Designing a helical minibinder against a DUF559 domain-containing protein

The binder covered a surface made of a helix, neighboring loops and the C-terminal tail of its target, a DUF559 domain-containing protein from Pseudomonadota. The structures and binding changes described here were all computed, and none was measured.

Target sequence, possibly one domain of the protein: MRIRVKLGKSAPASLTKQRISRDEDYVIDLCDRVLGLTALRQHRFPFLKGDTGVSGRAQSLPVDAYYPQLQLVIEYHELQHSESVTLFDKRLTISGVSRKEQRRAYDQRRQSLLPQHGLKLVIFDYREFLHTSRKRLMRSEGDKAIIRQKLSQFISR

Starting binder, with 66 residues and two helices: QPASPEQLAQMLEDLRALFRMLMRMLRKYMRAMEEGASEEEQEDARHNFMKAMKDFMPRLRRFLRQ

Modelled complex:
């Protein structure tokens, strides 16, 4: 029955778009527009693996966005990357480190291994944009300009 | 090295967007103060205005040196 509403009157955009995208996806959407490309999101490289899990296998670690045309990886860091201290963060993982330490180790692994494989890494942090007191992005019209400047070396004329 | 005409045009477009963002944040901050919004609301508005200024001013300076 949604089609009948469309034929007589267009539904308001709010009725057809009922969820708000994650800030990571919002930033990557802007990166796509600034670069004129479409990222491969949650991409996994064979060389980039996490610690061995209970199954005895190490799983690949995803990156937030990958542009093969530019050999460029984008990561977006929200508040929880470095500042959450909870009971769960103090519990040891199977490898014997806390979950906060594991997240930090994985970030460091991305930062070292990606360049070793000829990939460039650019990290956006929520602090680079206007954000609320709850550290969510305000999604302001200046965000594209901020992203364009940080990605300037990757933008063709 | 001087910016190309295309680079200058893009810089102006970006400056326009950042200036509109700055003015919007200033108006929100002024309104929060005038209407006696909560302390948290006023501080959030102030922080956002200052951030918008920090994004705008260095880029304006860079453009003016062209």
């Amino acid at each position: 029955m949604r089609i009948r509403v469309k034929l007589g009157k267009s539904a308001p955009a709010s009725l057809t778009k009922q969820r708000i995208s994650r800030d990571e996806d919002y930033v990557i959407d802007l990166c796509d527009r600034v670069l004129g490309l479409t990222a491969l999101r949650q991409h996994r490289f064979p060389f980039l693996k996490g610690d061995t899990g209970v199954s005895g296998r190490a799983q690949s670690l995803p990156v937030d966005a990958y542009y093969p045309q530019l050999q460029l990886v984008i990561e977006y860091h929200e508040l929880q990357h470095s500042e959450s201290v909870t009971l769960f963060d103090k519990r040891l993982t199977i490898s014997g480190v806390s979950r906060k330490e594991q997240r930090r180790a994985y970030d460091q692994r991305r930062q070292s291994l990606l360049p070793q494989h000829g990939l460039k890494l650019v990290i956006f942090d929520y602090r680079e944009f206007l954000h609320t007191s709850r550290k969510r992005l305000m999604r302001s019209e200046g965000d594209k300009a901020i992203i364009r400047q940080k990605l300037s070396q990757f933008i063709s004329r | 090295q001087p910016a190309s005409p295309e680079q200058l045009a893009q810089m102006l477009e970006d400056l326009r967007a950042l200036f509109r963002m700055l003015m919007r944040m200033l108006r929100k901050y002024m309104r929060a103060m005038e209407e006696g919004a909560s302390e948290e609301e006023q501080e959030d508005a102030r922080h956002n205005f200052m951030k918008a200024m920090k994004d705008f001013m260095p880029r304006l300076r860079r453009f003016l040196r062209q």

Each variant was built from the best design so far, called the reference, and compared with it. Replacements are always in the binder.

1. L18T changed a first-helix leucine that rested against target G142 and A145. Predicted affinity fell sharply. The variant could not be placed reliably on the target. Glycine and alanine leave room for a sizable nonpolar partner, and the shorter, polar threonine probably filled that space poorly.

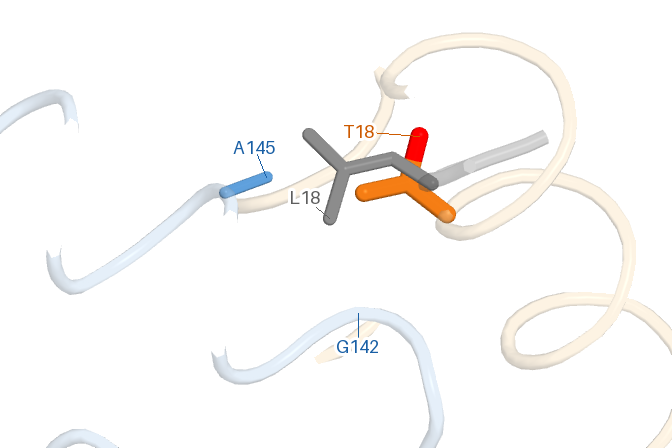
L18T is shown near target G142 and A145, with the old side chain gray, the new one orange and target residues blue. The close-ups each come from a single predicted structure, whose polar contacts are dashed; the text counts only contacts that most of the models share.

2. In Q10D+K51D+R62Q, Q10 had leaned on target R148, and R62 had grazed Q149. K51, in the second helix, had lain along target E128, F129 and L130, hydrogen-bonding to the E128 backbone. The variant ranked far worse, and its position was uncertain. A negative charge near E128 may have been unfavorable, though any of the replacements could have contributed.

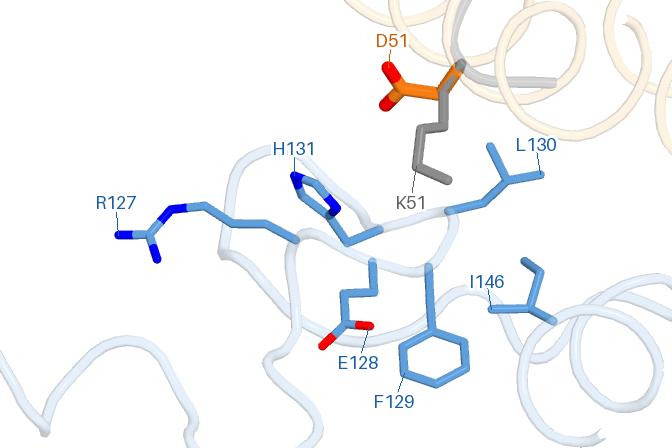
K51D is overlaid on the earlier design's pose, beside target R127 to H131 and I146.

3. N48Q lengthened a second-helix side chain that touched target L130. Predicted affinity increased. Q48 hydrogen-bonded to the backbone of target H131 and met M138, so the extra methylene probably brought the amide within reach of the loop. This variant became the reference.

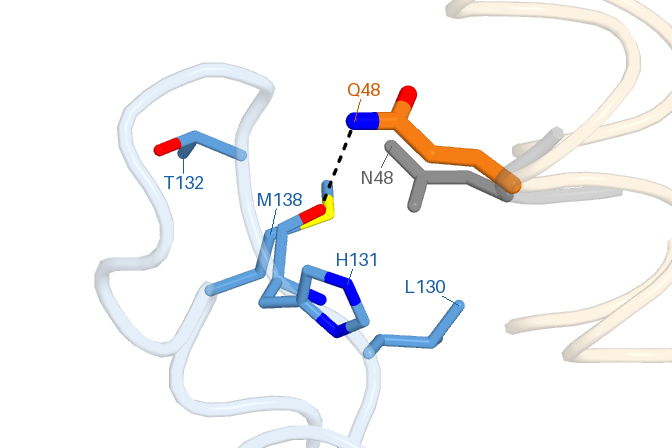
N48Q is shown with target L130, H131, T132 and M138.

4. A17S added a hydroxyl to a first-helix alanine lying against target E141. The replacement was predicted to be very harmful. S17 only brushed target E141 and G142, while binder R24 gained a salt bridge to E141 and binder A52 lost contact with L130. These modest shifts did not explain so large a loss.

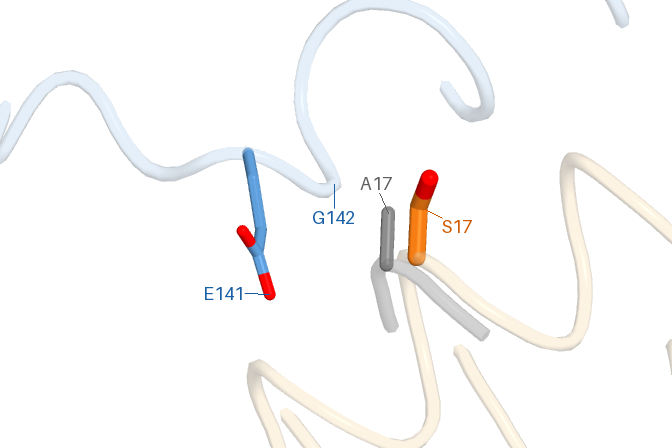
A17S is shown beside target E141 and G142.

5. Q10R+D14N altered the first helix where Q10 touched target R148 and D14 formed a salt bridge with it while resting on A145. Predicted affinity decreased steeply, and no dependable binding arrangement emerged. Removing a negative charge and adding a positive one plausibly turned attraction to R148 into repulsion.

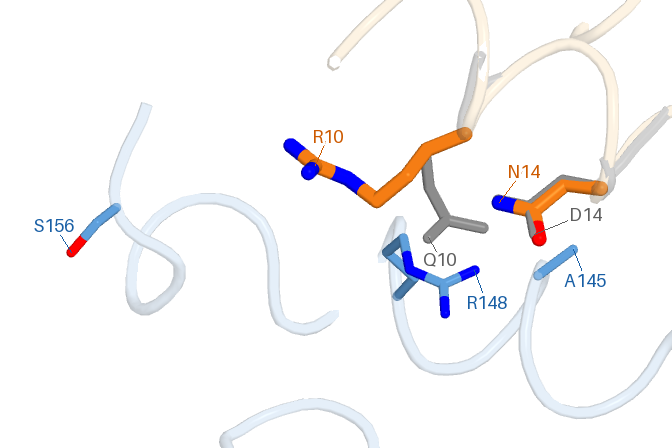
Q10R+D14N is overlaid on the earlier design's pose, near target A145, R148 and S156.

6. D14F+K51M+R59Q replaced the aspartate paired with target R148, the lysine along E128 to L130, and a second-helix arginine hydrogen-bonded to Q149. This combination ranked far worse. Its placement was unreliable. Phenylalanine cannot form a salt bridge, nor can methionine donate lysine's hydrogen bond, but their separate effects were unknown.

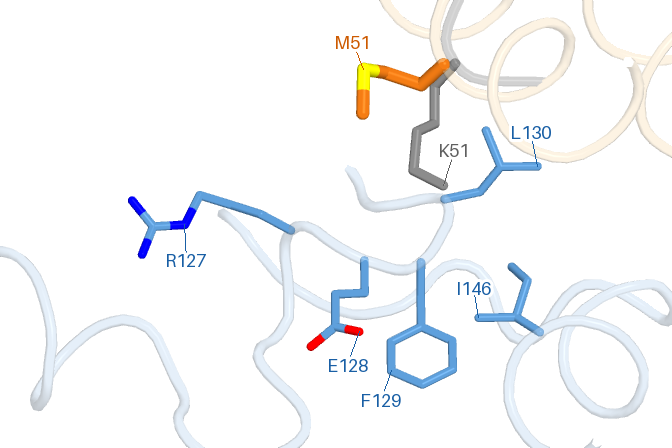
K51M is overlaid on the earlier design's pose, with target R127 to L130 and I146.

7. D14E+D44E+R59Q lengthened the partner of target R148 and a second-helix aspartate that skimmed S133, and again replaced the arginine bonded to Q149. A large fall in predicted affinity followed, with no trustworthy model of the complex. E14 kept its charge, so side-chain length may matter there, although the other replacements could equally have been responsible.

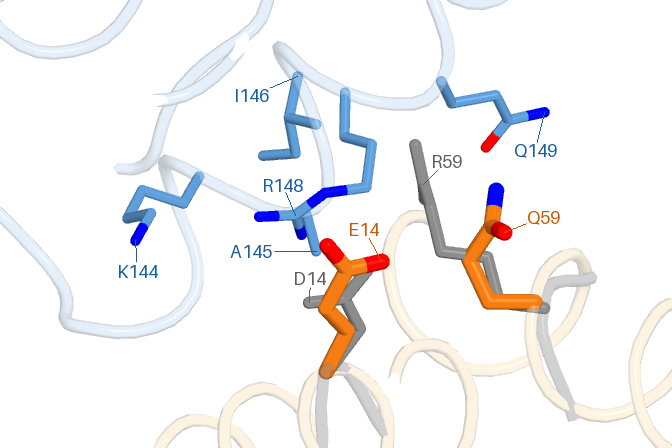
D14E+R59Q is overlaid on the earlier design's pose, near target K144, A145, I146, R148 and Q149.

8. R16V+D44H changed two marginal residues: R16 in the first helix had just reached target E141, and D44 had just reached S133. The pair was predicted to be helpful. V16 made no lasting target contact, whereas H44 lay against H131, T132 and S133 and hydrogen-bonded to the backbones of H131 and S133. A ring offering both surface and hydrogen bonds seemed suited to this loop, although H44 was not tested alone. Both replacements entered the reference.

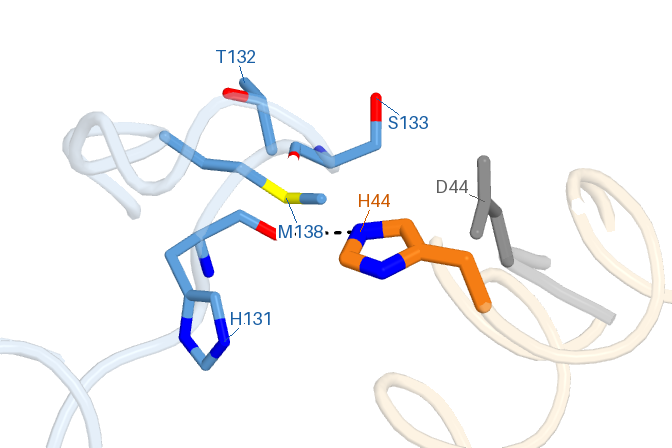
D44H is shown with target H131, T132, S133 and M138.

9. L18V+K51M+A52Y involved the leucine over target G142 and A145, the lysine along E128 to L130, and an alanine at the edge of L130. Predicted affinity fell a long way, and the binder's location was unresolved. Valine may have underfilled the leucine's space, methionine could not keep the lysine's backbone bond, and tyrosine may have crowded L130.

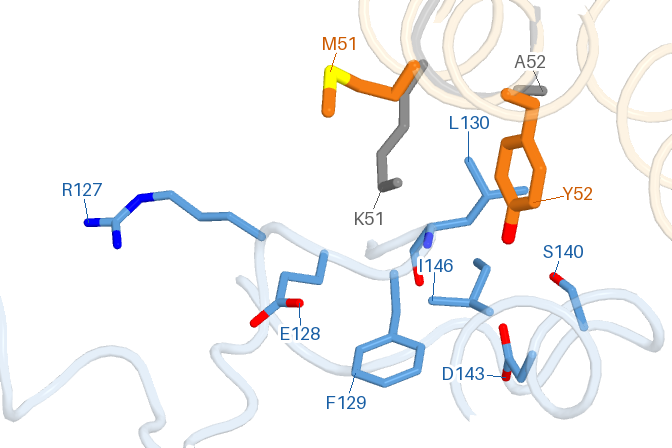
K51M+A52Y is overlaid on the earlier design's pose, near target R127 to L130, S140, D143 and I146.

10. A17S was tried again, now with V16 and H44 present and A17 still against target E141. This time it was predicted to be harmless, with no clear gain, and the reference stayed. S17 kept the E141 contact, and binder R59 gained a hydrogen bond to the A145 backbone. The contrast with variant 4 suggested that tolerance for serine depended on the surrounding design, though the contacts did not show why.

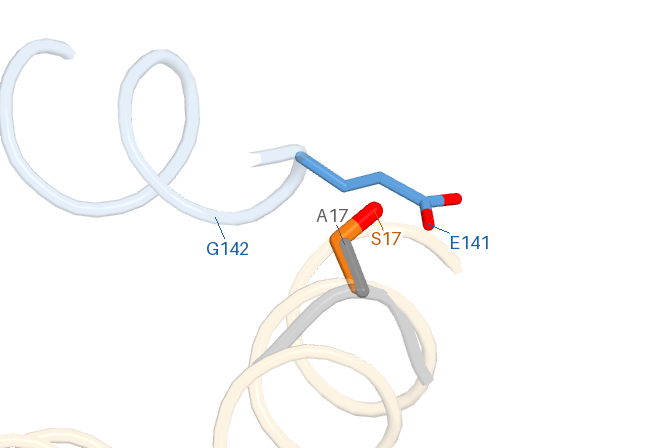
A17S is shown next to target E141 and G142.

11. D14V+H44Q replaced the aspartate at target A145 and R148 together with the histidine along H131 to S133. The result ranked far worse and could not be positioned with confidence. Giving up the salt bridge and the histidine ring probably weakened two separate attachment points at once.

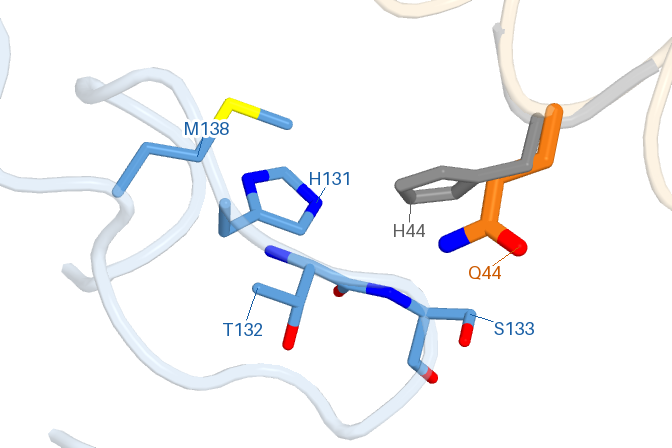
H44Q is overlaid on the earlier design's pose, with target H131, T132, S133 and M138.

12. In L18Y+M25V+Q48W, L18 had covered target G142 and A145. M25 in the first helix and Q48 had both touched L130 and M138, with Q48 also bonded to the H131 backbone. The combination was predicted to be severely harmful. No credible arrangement was found, perhaps because the aromatic rings were too bulky and valine too short for this closely fitted region.

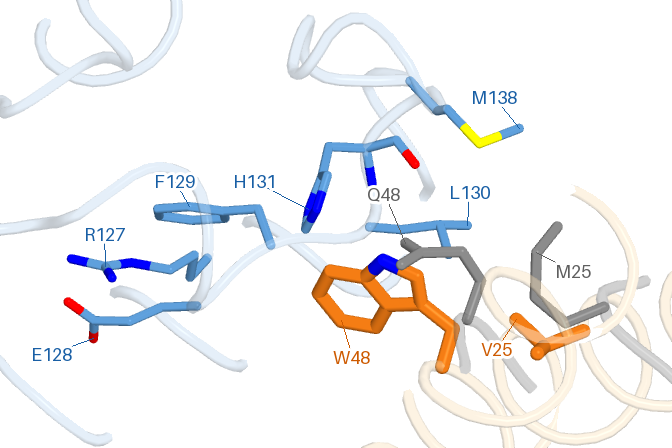
M25V+Q48W is shown with target R127 to H131 and M138.

13. A17M+R20E+R62Q changed two first-helix residues resting on target E141 and the arginine that grazed Q149. Predicted affinity decreased. M17 still touched E141 and Q62 still skimmed Q149, but E20 had no stable target contact. Repulsion between E20 and E141 was a likely contributor.

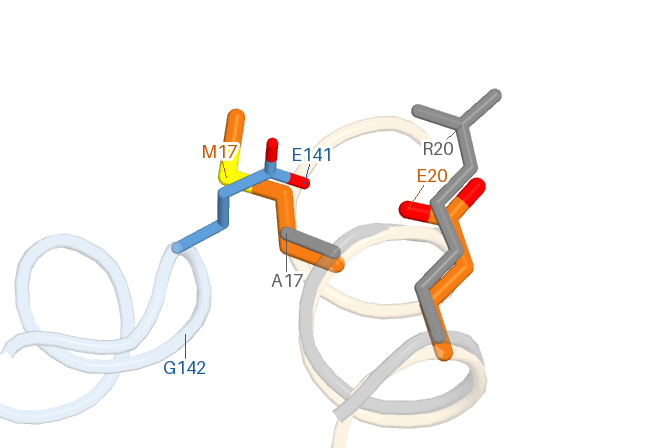
A17M+R20E is shown beside target E141 and G142.

14. In Q7Y+D55Y+R59A, Q7 in the first helix had lightly touched target R157, D55 in the second had rested on I146, and R59 had hydrogen-bonded to Q149. Predicted affinity rose. Y7 lay against R157, and binder S4 gained hydrogen bonds to that residue's backbone. Y55 contacted I146 and E128 and bonded to the E128 backbone, while binder K51 shifted its bond from there to the R127 backbone. A59 had no persistent contact. The tyrosines' broad rings probably outweighed the lost arginine, though no replacement was isolated. All three joined the reference.

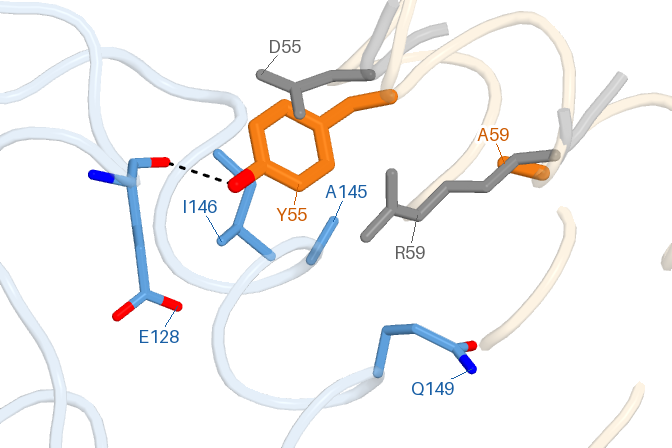
D55Y+R59A is shown with target E128, A145, I146 and Q149.

15. Q1L+R24K changed the N-terminal residue, which brushed target R157, and a first-helix arginine that formed a salt bridge with E141. Predicted affinity was essentially unchanged, and the reference was kept. Neither new residue held a target contact, but binder R20 formed a salt bridge with E141, which may have compensated.

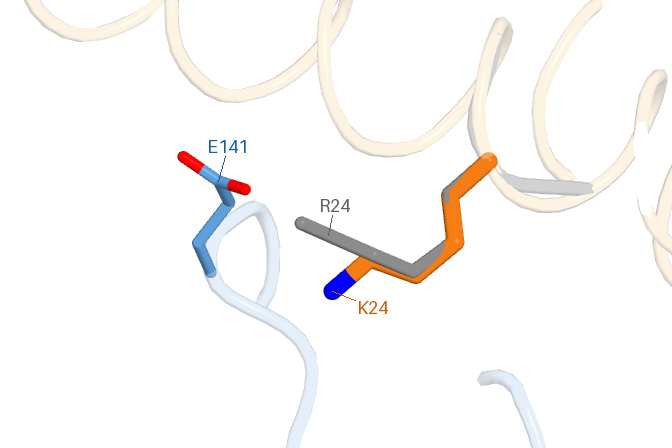
R24K is shown near target E141.

16. Y7E+D14Q+A17N replaced the tyrosine on target R157, the aspartate paired with R148 and the alanine against E141. The variant ranked worse. E7 scarcely reached R157, and binder S4 lost its hydrogen bonds there. Q14 still touched A145 and R148, without the salt bridge, and N17 stayed against E141. A new hydrogen bond from binder Q10 to R148 apparently did not offset the losses.

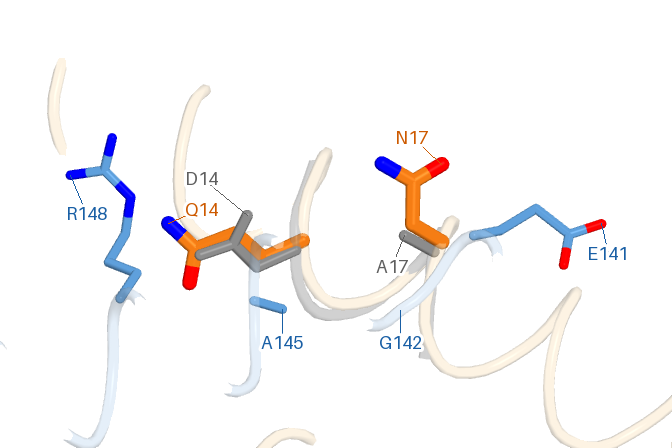
D14Q+A17N is shown with target E141, G142, A145 and R148.

The best design was variant 14, which carried Q7Y+R16V+D44H+N48Q+D55Y+R59A. It ranked far better than the starting binder, and its interface was predicted with confidence.

Final sequence: QPASPEYLAQMLEDLVALFRMLMRMLRKYMRAMEEGASEEEQEHARHQFMKAMKYFMPALRRFLRQ

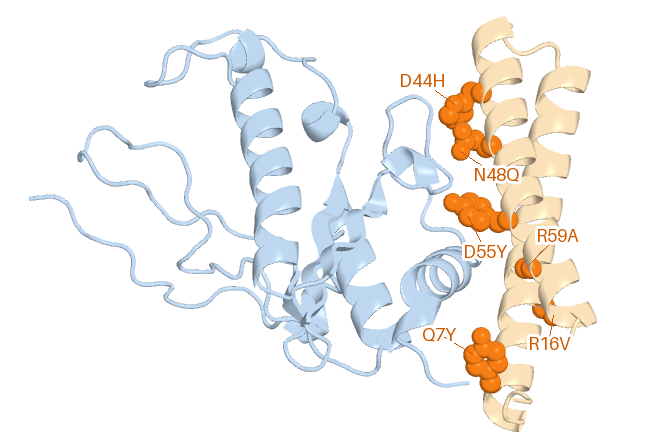
The whole final complex is shown with the target pale blue, the binder pale orange and the side chains that differ from the start as orange spheres.

The predictions favor a nonpolar center, with binder L18 over target G142 and A145, and M21 and M25 against L130. Around it, they favor an aspartate at binder position 14 facing R148, and a positive side chain at 20 or 24 near E141. Along target R127 to S133, they favor residues that both cover the surface and hydrogen-bond to its backbone: binder H44, Q48, K51 and Y55. A tyrosine at binder position 7 appears to suit target R157, and alanine is the safest choice at 17.

They disfavor threonine at binder position 18 and, less certainly, other changes in size there, as well as charges that match nearby target E128, E141 or R148. Every variant that replaced binder D14 or K51 ranked worse, although always with other replacements present. Of the favored replacements, only N48Q was tested alone, so the rest are supported as combinations.